Scientist: What is the target here, and where on it does the binder sit?

Colleague: It's the ribosome-recycling factor from Buchnera aphidicola, a protein that helps free ribosomes after translation ends. Every structure and every binding outcome we discuss comes from a structure prediction model, and none has been measured.

Scientist: These are the two chains we start from, the second being a 63-residue minibinder.
Target sequence: MINEIYSQNCKKMDTCVQLFQTNVSNIRTGRASPALLNNIFIEYFGVKTHLQKIANITVENSHTLKIHVFDNSITVLIRKAILNSNLGLNPIEHGQNILVPIPELTEDRRKNLIKMIRLDAEKSRVCIRNIRRNTNSKIKEFSKKEIISKDHEYIDQIKIQKITDEYIKKIDNILLKKEQEIMKF
Starting binder: MKTPEELAKELIKEIKGKSPEEAQIVAYELITEYINANDDLIDDEGIELLRALLNYVKYLAKQ

Structure prediction before any mutation:
Amino acid sequence: MINEIYSQNCKKMDTCVQLFQTNVSNIRTGRASPALLNNIFIEYFGVKTHLQKIANITVENSHTLKIHVFDNSITVLIRKAILNSNLGLNPIEHGQNILVPIPELTEDRRKNLIKMIRLDAEKSRVCIRNIRRNTNSKIKEFSKKEIISKDHEYIDQIKIQKITDEYIKKIDNILLKKEQEIMKF
Amino acid sequence: MKTPEELAKELIKEIKGKSPEEAQIVAYELITEYINANDDLIDDEGIELLRALLNYVKYLAKQ
Repeated sequence: MINEIYSQNCKKMDTCVQLFQTNVSNIRTGRASPALLNNIFIEYFGVKTHLQKIANITVENSHTLKIHVFDNSITVLIRKAILNSNLGLNPIEHGQNILVPIPELTEDRRKNLIKMIRLDAEKSRVCIRNIRRNTNSKIKEFSKKEIISKDHEYIDQIKIQKITDEYIKKIDNILLKKEQEIMKF
Repeated sequence: MKTPEELAKELIKEIKGKSPEEAQIVAYELITEYINANDDLIDDEGIELLRALLNYVKYLAKQ
């Protein structure tokens, strides 16, 4: 069935896009995000507890996280947990608040990351174009077997090209957004 | 020529003991290269296995 050809094509192209998105999302910058502290646990009354359950984590500015602690008795524990996390962060106590400055990327690191993600984006685009090529070959076989007309073959190839362009645009948008983040933070 | 099942076994072996971030990098490299080289041979079961592998690696990062 031709609908199965479209479904397989889109699932494969979506997988390529999701792989690229996952890979670039893994790259850390100097951007302050509460997600940086997702894996920080505090022993609170004998129970291992997520930091976000016992404190309010907000963005003070683009390079600094703010942790508001309702219970001042655990401020030292939170600061120690962040220091011991191997994130390279140096929290600063200020009353019931802890400020966590996020270090900027070095210029050499920025250049290397941008080069790397551009290469990865091109690899993903090549993968998407290969999927289009193989899908068009399957459509051509259906036309040769007279399952679809030659007019339908042409229409389907135009549709596959439009679908391909949409997935390529998704790769380009992901790349642009991450490049801007790397250059800014 | 490697099947999707053989790729899955290789990926699980390669990510054993790695951090979630390292596992995502390995998954990206192995799955992307596999799709690029073998797309015309991947059937519906293969596609779903590759998507399940990606979801598994994403799940590890949410632990």

Colleague: The site lies mostly on two target helices. One contributes residues from Glu4 to Asn26, the other from Met116 to Asn134. Leu19, Phe20, Cys16, Cys127 and Ile131 offer nonpolar surface, while Lys11, Lys12, Asp14, Asp120 and Lys123 bring charge. The binder meets them with its helices 2 and 3.

Scientist: The first candidate pairs Y28F, in helix 2, with A61G, in a loop near the end of the chain. If we make both changes, do we lose affinity?

Colleague: No, the model predicts a gain, so this becomes the running best. Tyr28 packs on the target's Leu19, Phe20, Asn23 and Asp120, and its side chain hydrogen-bonds to the backbone of Asp120. Phe28 gives up that bond, keeps the packing and adds Lys123. Perhaps a purely nonpolar ring suits this patch better. Residue 61 has no steady target contact either way, but the changes came together, so the credit stays shared.

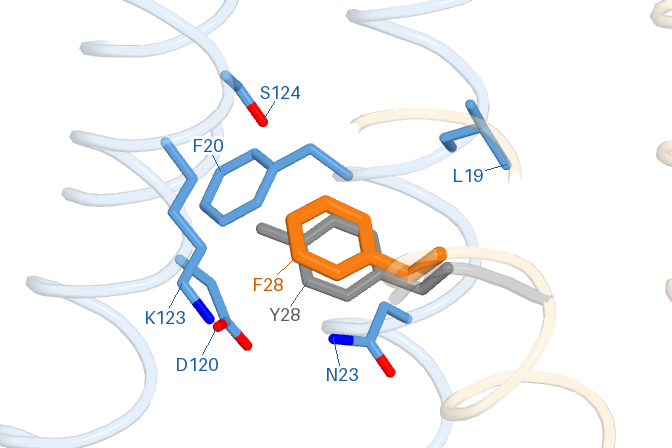
Y28F, with the old side chain in gray, the new one in orange and target residues including Leu19, Phe20, Asn23 and Asp120 in blue. Only one of the repeated predictions is pictured each time, with dashes for its possible hydrogen bonds; the text goes by what most predictions agree on, which may be fewer bonds.

Scientist: Next is E48Q, in helix 3. How would you classify its effect on interface affinity: enhancing, neutral or detrimental?

Colleague: Detrimental, and by a wide margin in the prediction, so the running best stands. Glu48 forms a salt bridge with the target's Lys11. Gln48 is almost the same size but uncharged, and the model can't settle on a binding pose for it. The lost charge pairing is the likely reason.

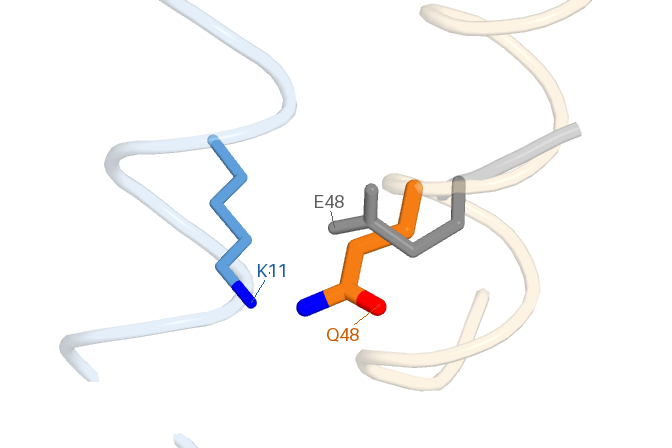
E48Q laid onto the earlier design's pose, with the target's Lys11.

Scientist: Now a candidate with two helix 2 changes, I25L and D39E. Does the pair help, hurt or do nothing?

Colleague: It hurts badly, by the model's reckoning, and isn't kept. Asp39 is richly connected: a salt bridge and a backbone hydrogen bond to the target's Lys12, a hydrogen bond to Asn134, and packing on Ile131. Ile25 only grazes Asn23. The variant gets no trustworthy pose. Glutamate keeps the charge but is longer, which may upset that network, though the pair can't tell us how much I25L matters.

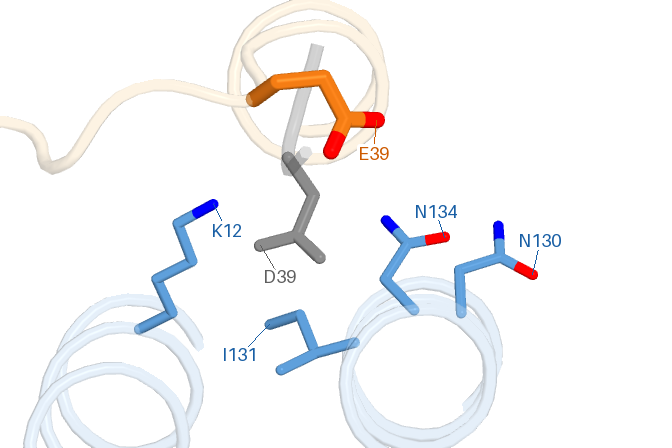
D39E, with the target's Lys12, Asn130, Ile131 and Asn134.

Scientist: Back to position 28, with F28R. Up, down or flat for binding?

Colleague: Down, with a large predicted loss, so Phe28 stays. The phenylalanine packs on the target's Leu19, Phe20, Asn23, Asp120 and Lys123. With Arg28 the model finds no pose it trusts. A charged side chain is probably a poor substitute for a ring against Leu19 and Phe20, even with Asp120 nearby.

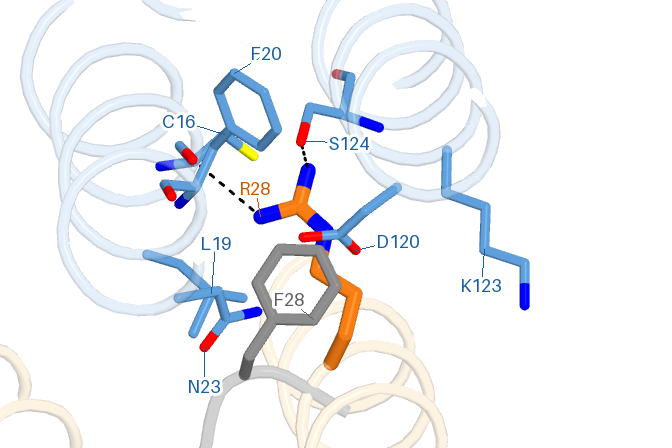
F28R, with target residues including Leu19, Phe20, Asp120 and Lys123.

Scientist: Then Q24E, also in helix 2. Is that variant affinity-enhancing, affinity-reducing or neutral toward the target?

Colleague: Affinity-reducing, and strongly so in the prediction; Gln24 remains. It packs on the target's Thr22 and Asn26 and hydrogen-bonds to Asn26. Glu24 is similar in size but negative, and its binding pose is left unresolved. Thr22 and Asn26 are both neutral, so they offer that new charge no opposite partner, which may be the problem.

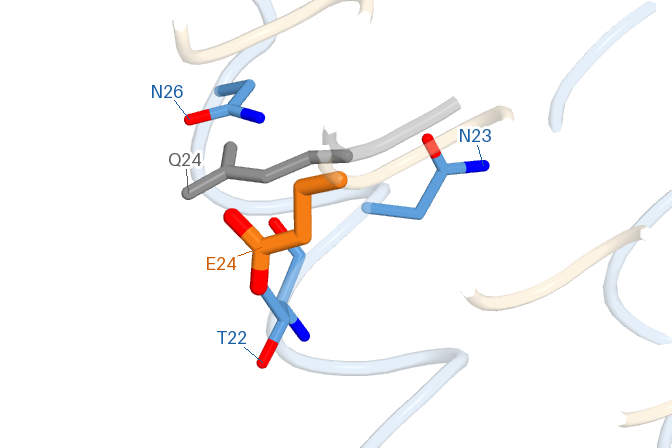
Q24E laid onto the earlier design's pose, with the target's Thr22, Asn23 and Asn26.

Scientist: Another pair: I25N in helix 2 and D43L in the loop after it. Which binds the target more tightly, this candidate or the running best?

Colleague: The running best, by a large predicted margin. Yet Ile25 only brushes the target's Asn23, and Asp43 only brushes Gln8. The variant has no reliable pose to compare, so the contacts don't explain so heavy a loss, or say which change causes it.

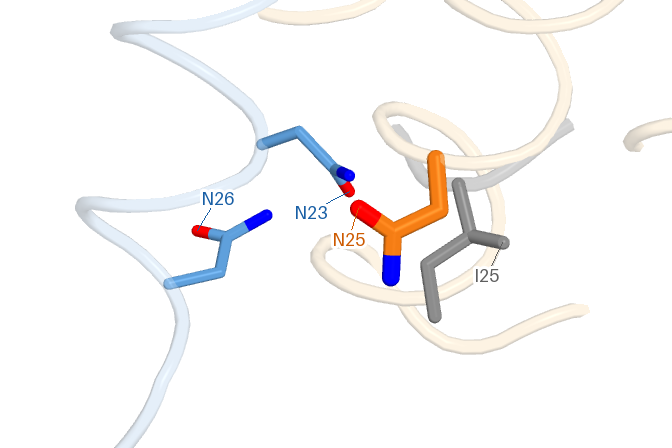
I25N laid onto the earlier design's pose, with the target's Asn23 and Asn26.

Scientist: Over to helix 3 for L54Y. If we make it, do we lose affinity?

Colleague: Yes, predicted affinity falls steeply, and Leu54 is retained. It packs on the target's Gln18 and Leu19. Tyr54 is larger and carries a polar hydroxyl, and the model can't place the complex with any assurance. The extra bulk may be hard to fit.

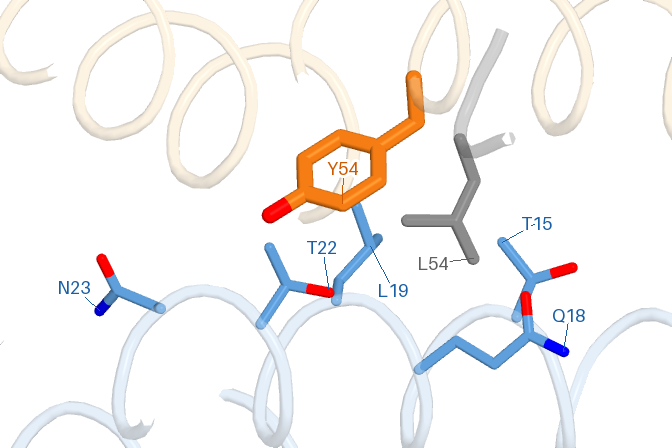
L54Y, with target residues including Gln18, Leu19 and Thr22.

Scientist: Two neighbours in helix 2 now, I31V and T32V. Enhancing, neutral or detrimental for interface affinity?

Colleague: Detrimental, a plain predicted loss, so neither is adopted. Ile31 packs on the target's Leu19, and the shorter Val31 hardly reaches it. Residue 32 trades packing on Cys127 for packing on Lys123. The whole pose shifts too: Glu21 and Gln24 lose contacts with Asn26 and Thr22, while new salt bridges to Arg109 and Lys11 don't make up for it. Less bulk at 31 may contribute, but the pair can't be separated.

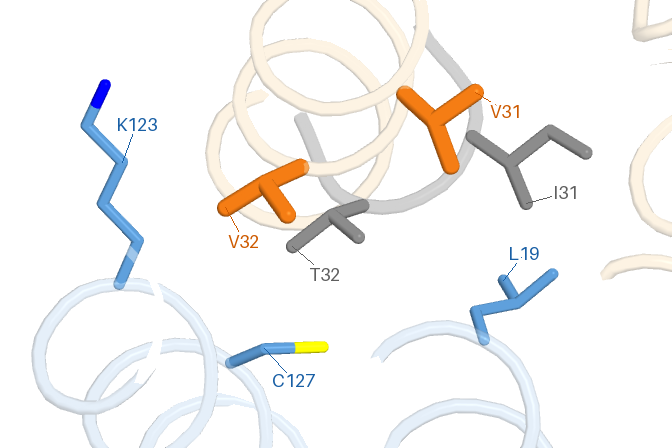
I31V and T32V, with the target's Leu19, Lys123 and Cys127.

Scientist: Next, D44Y, at the start of helix 3. Helps, hurts or neutral?

Colleague: Hurts, and severely, according to the model; the running best is unchanged. Asp44 hydrogen-bonds to the target's Gln8, despite having the like-charged Glu4 close by. Tyr44 gets no dependable pose. Swapping a small acid for a bulky ring probably disturbs the Gln8 contact.

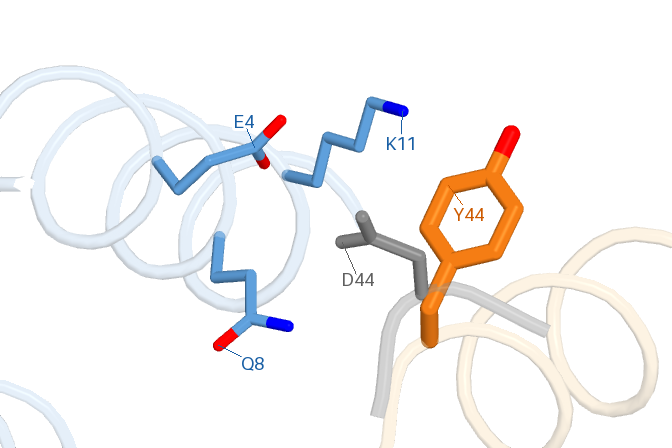
D44Y, with the target's Glu4, Gln8 and Lys11.

Scientist: Now Q24G together with I47S, one in helix 2 and one in helix 3. Is binding up, down or flat?

Colleague: Down, another large predicted drop, and the pair is dropped. Gln24 holds Thr22 and Asn26, as before, and Ile47 packs on the target's Gln8, Lys11 and Lys12. Glycine has no side chain to make such contacts, and serine is small and polar. Both losses could matter, but with no confident model of the variant they can't be weighed separately.

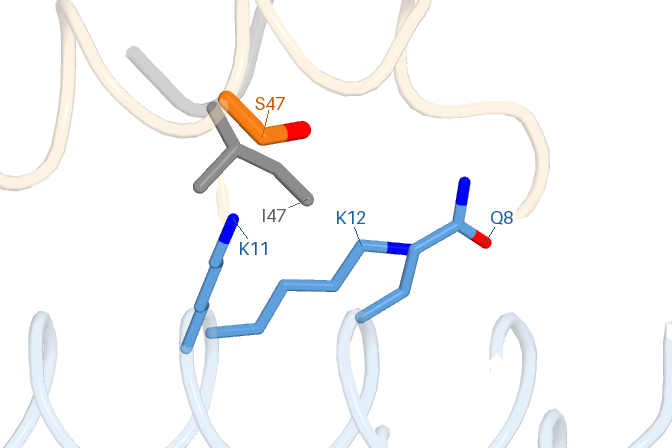
I47S laid onto the earlier design's pose, with the target's Gln8, Lys11 and Lys12.

Scientist: Position 25 again, this time I25R on its own. Affinity-enhancing, affinity-reducing or neutral?

Colleague: Affinity-enhancing, a clear predicted gain, and Arg25 joins the running best. Ile25 did little beyond grazing the target's Asn23. Arg25 packs on Met116 and forms a salt bridge with Asp120, although Lys123 is a like-charged neighbour. The longer, positive side chain likely pays off by reaching that acid.

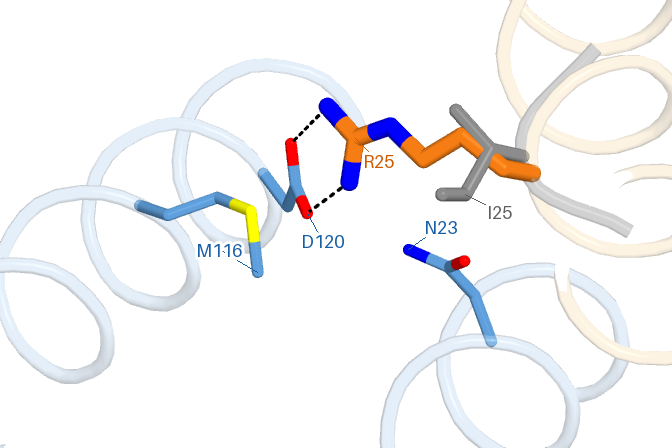
I25R, with the target's Asn23, Met116 and Asp120.

Scientist: From that design, take I35K in helix 2 with D44H in helix 3. Which binds more tightly, the candidate or the running best?

Colleague: The running best, far more tightly in the prediction. Ile35 packs on the target's Thr15, Cys16, Cys127 and Ile131, and Asp44 hydrogen-bonds to Gln8. The model has no firm pose for the variant. A lysine's charge is probably unwelcome in that largely nonpolar pocket, but D44H may share the blame.

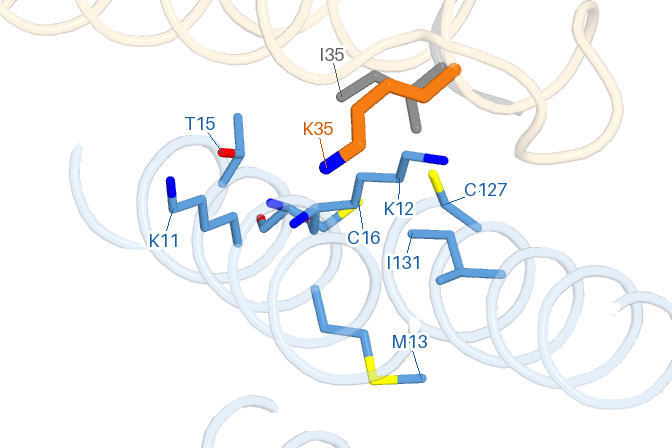
I35K laid onto the earlier design's pose, with target residues including Cys16, Cys127 and Ile131.

Scientist: What about T32N alone in helix 2? Do we lose affinity?

Colleague: Yes, the model expects a heavy loss, so Thr32 stays. It packs on the target's Cys127, whereas Asn32 makes only glancing contact with Lys123, Ser124 and Cys127. The pose shifts, and Arg25 loses its salt bridge with Asp120. New polar contacts from Glu21, Gln24 and Glu29 don't compensate. The larger, more polar asparagine seems to fit less well beside Cys127.

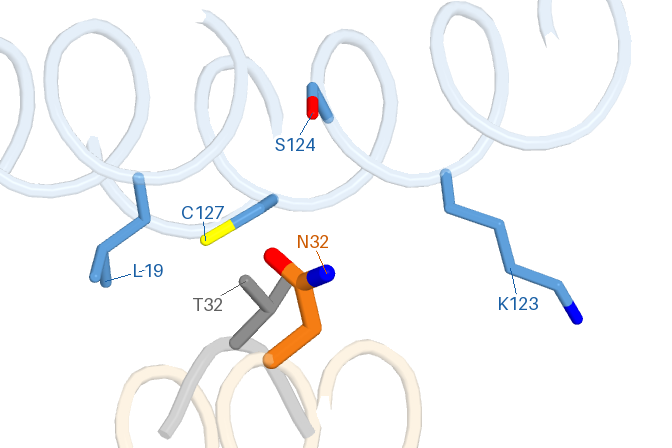
T32N, with the target's Leu19, Lys123, Ser124 and Cys127.

Scientist: Then F28L, which keeps position 28 nonpolar. Enhancing, neutral or detrimental?

Colleague: Detrimental, with a large predicted loss, and Phe28 is kept. It packs on the target's Leu19, Phe20, Asn23, Asp120 and Lys123. Leu28 leaves the model without a convincing pose. Leucine is nonpolar too, but smaller and not aromatic, so the ring itself seems to matter here.

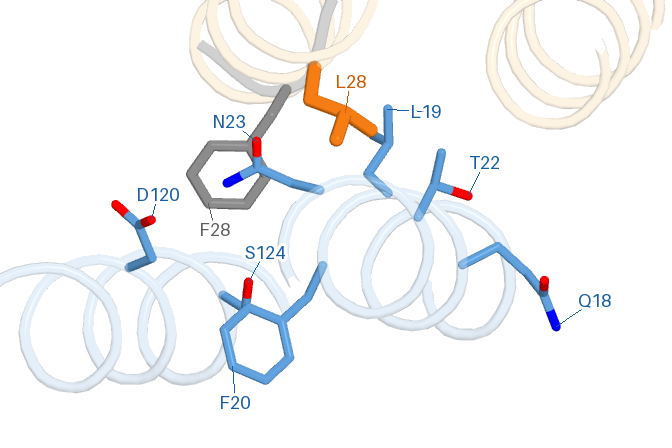
F28L laid onto the earlier design's pose, with target residues including Leu19, Phe20, Asn23 and Asp120.

Scientist: L54Y comes round again, now with Arg25 in place. Helps, hurts or neutral?

Colleague: Hurts, though the predicted loss is plain this time, not drastic; Leu54 holds its place. Tyr54 now gets a modelled pose, keeping the target's Gln18 and Leu19 and adding Thr22, while Phe28 loses its packing on Lys123. Those contacts don't really explain the drop.

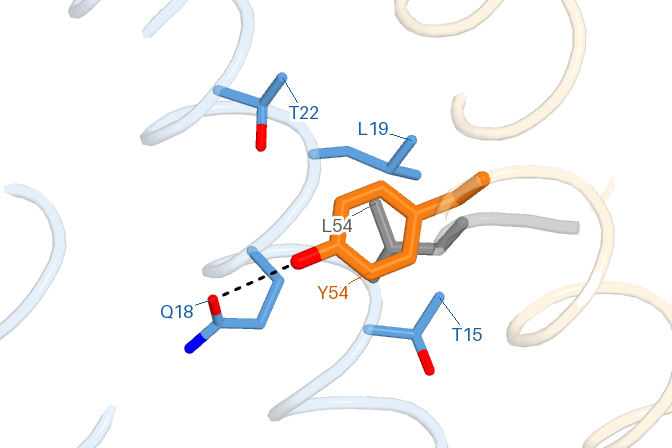
L54Y in the design carrying Arg25, with the target's Thr15, Gln18, Leu19 and Thr22.

Scientist: And D44K in helix 3: up, down or flat?

Colleague: Down, sharply, as the model sees it, so Asp44 stays. Its hydrogen bond to the target's Gln8 is the contact at stake, and Lys44 yields no credible pose. Reversing the charge might have suited Glu4, but Lys11 is also close, and a second positive charge there may be unfavorable.

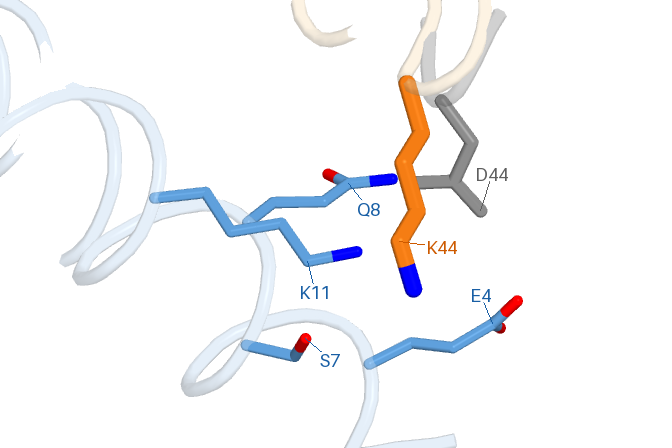
D44K laid onto the earlier design's pose, with the target's Glu4, Ser7, Gln8 and Lys11.

Scientist: One more at position 24, Q24R. Affinity-enhancing, affinity-reducing or neutral toward the target?

Colleague: Affinity-enhancing, a plain predicted gain, and it's carried forward. Gln24 packs on the target's Thr22 and hydrogen-bonds to Asn26. Arg24 keeps both and packs on Asn26 as well, perhaps thanks to its longer side chain. The backbones of Glu21 and Ile42 also gain hydrogen bonds, to Asn26 and Lys12. Phe28 loses its packing on Lys123, evidently at no net cost.

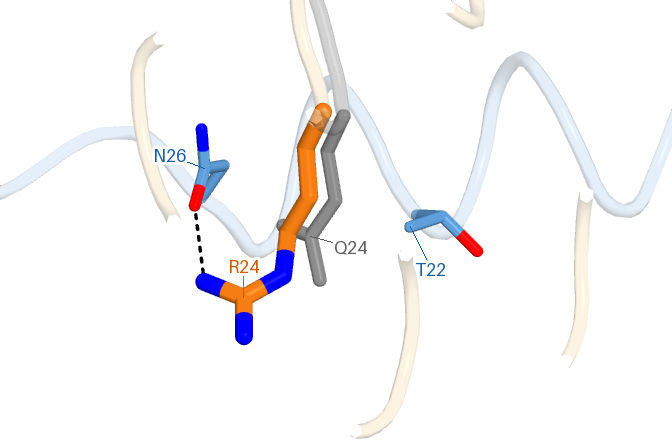
Q24R, with the target's Thr22 and Asn26.

Scientist: So which design finishes on top?

Colleague: The one carrying Q24R, I25R, Y28F and A61G. It's predicted to bind far better than the start, with a confidently modelled interface.
Final binder: MKTPEELAKELIKEIKGKSPEEARRVAFELITEYINANDDLIDDEGIELLRALLNYVKYLGKQ

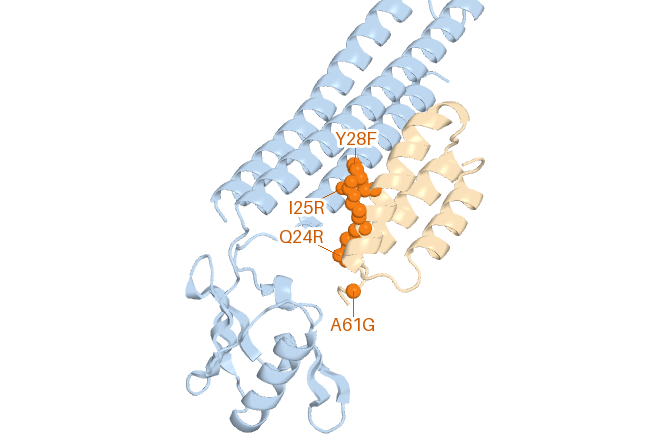
The whole final complex, with the target in pale blue, the binder in pale orange and the side chains that differ from the start as orange spheres.

Scientist: What does this target want from a binder, then?

Colleague: The predictions favor a nonpolar core edged with well-placed charge. At 28, facing the target's Leu19 and Phe20, they favor phenylalanine; arginine and leucine both lose heavily. Leu54 beats tyrosine twice. Ile35, Ile31 and Ile47 look worth keeping nonpolar, though each was changed only alongside another residue. Thr32 seems sensitive, since asparagine alone loses badly, and valine loses in a pair.

Around that core, Glu48 should keep its negative charge for Lys11, and Asp44 its place beside Gln8, where tyrosine and lysine each fail. Asp39 probably belongs opposite Lys12 and Asn134, with the doubt that its one test was paired. At 24 and 25, long, positive arginines are favored, reaching Thr22 and Asn26 from one and Met116 and Asp120 from the other. What to avoid is a negative charge at 24, a charge in place of Phe28, or the loss of the acid at 48. Whether any of these designs truly binds is still unknown.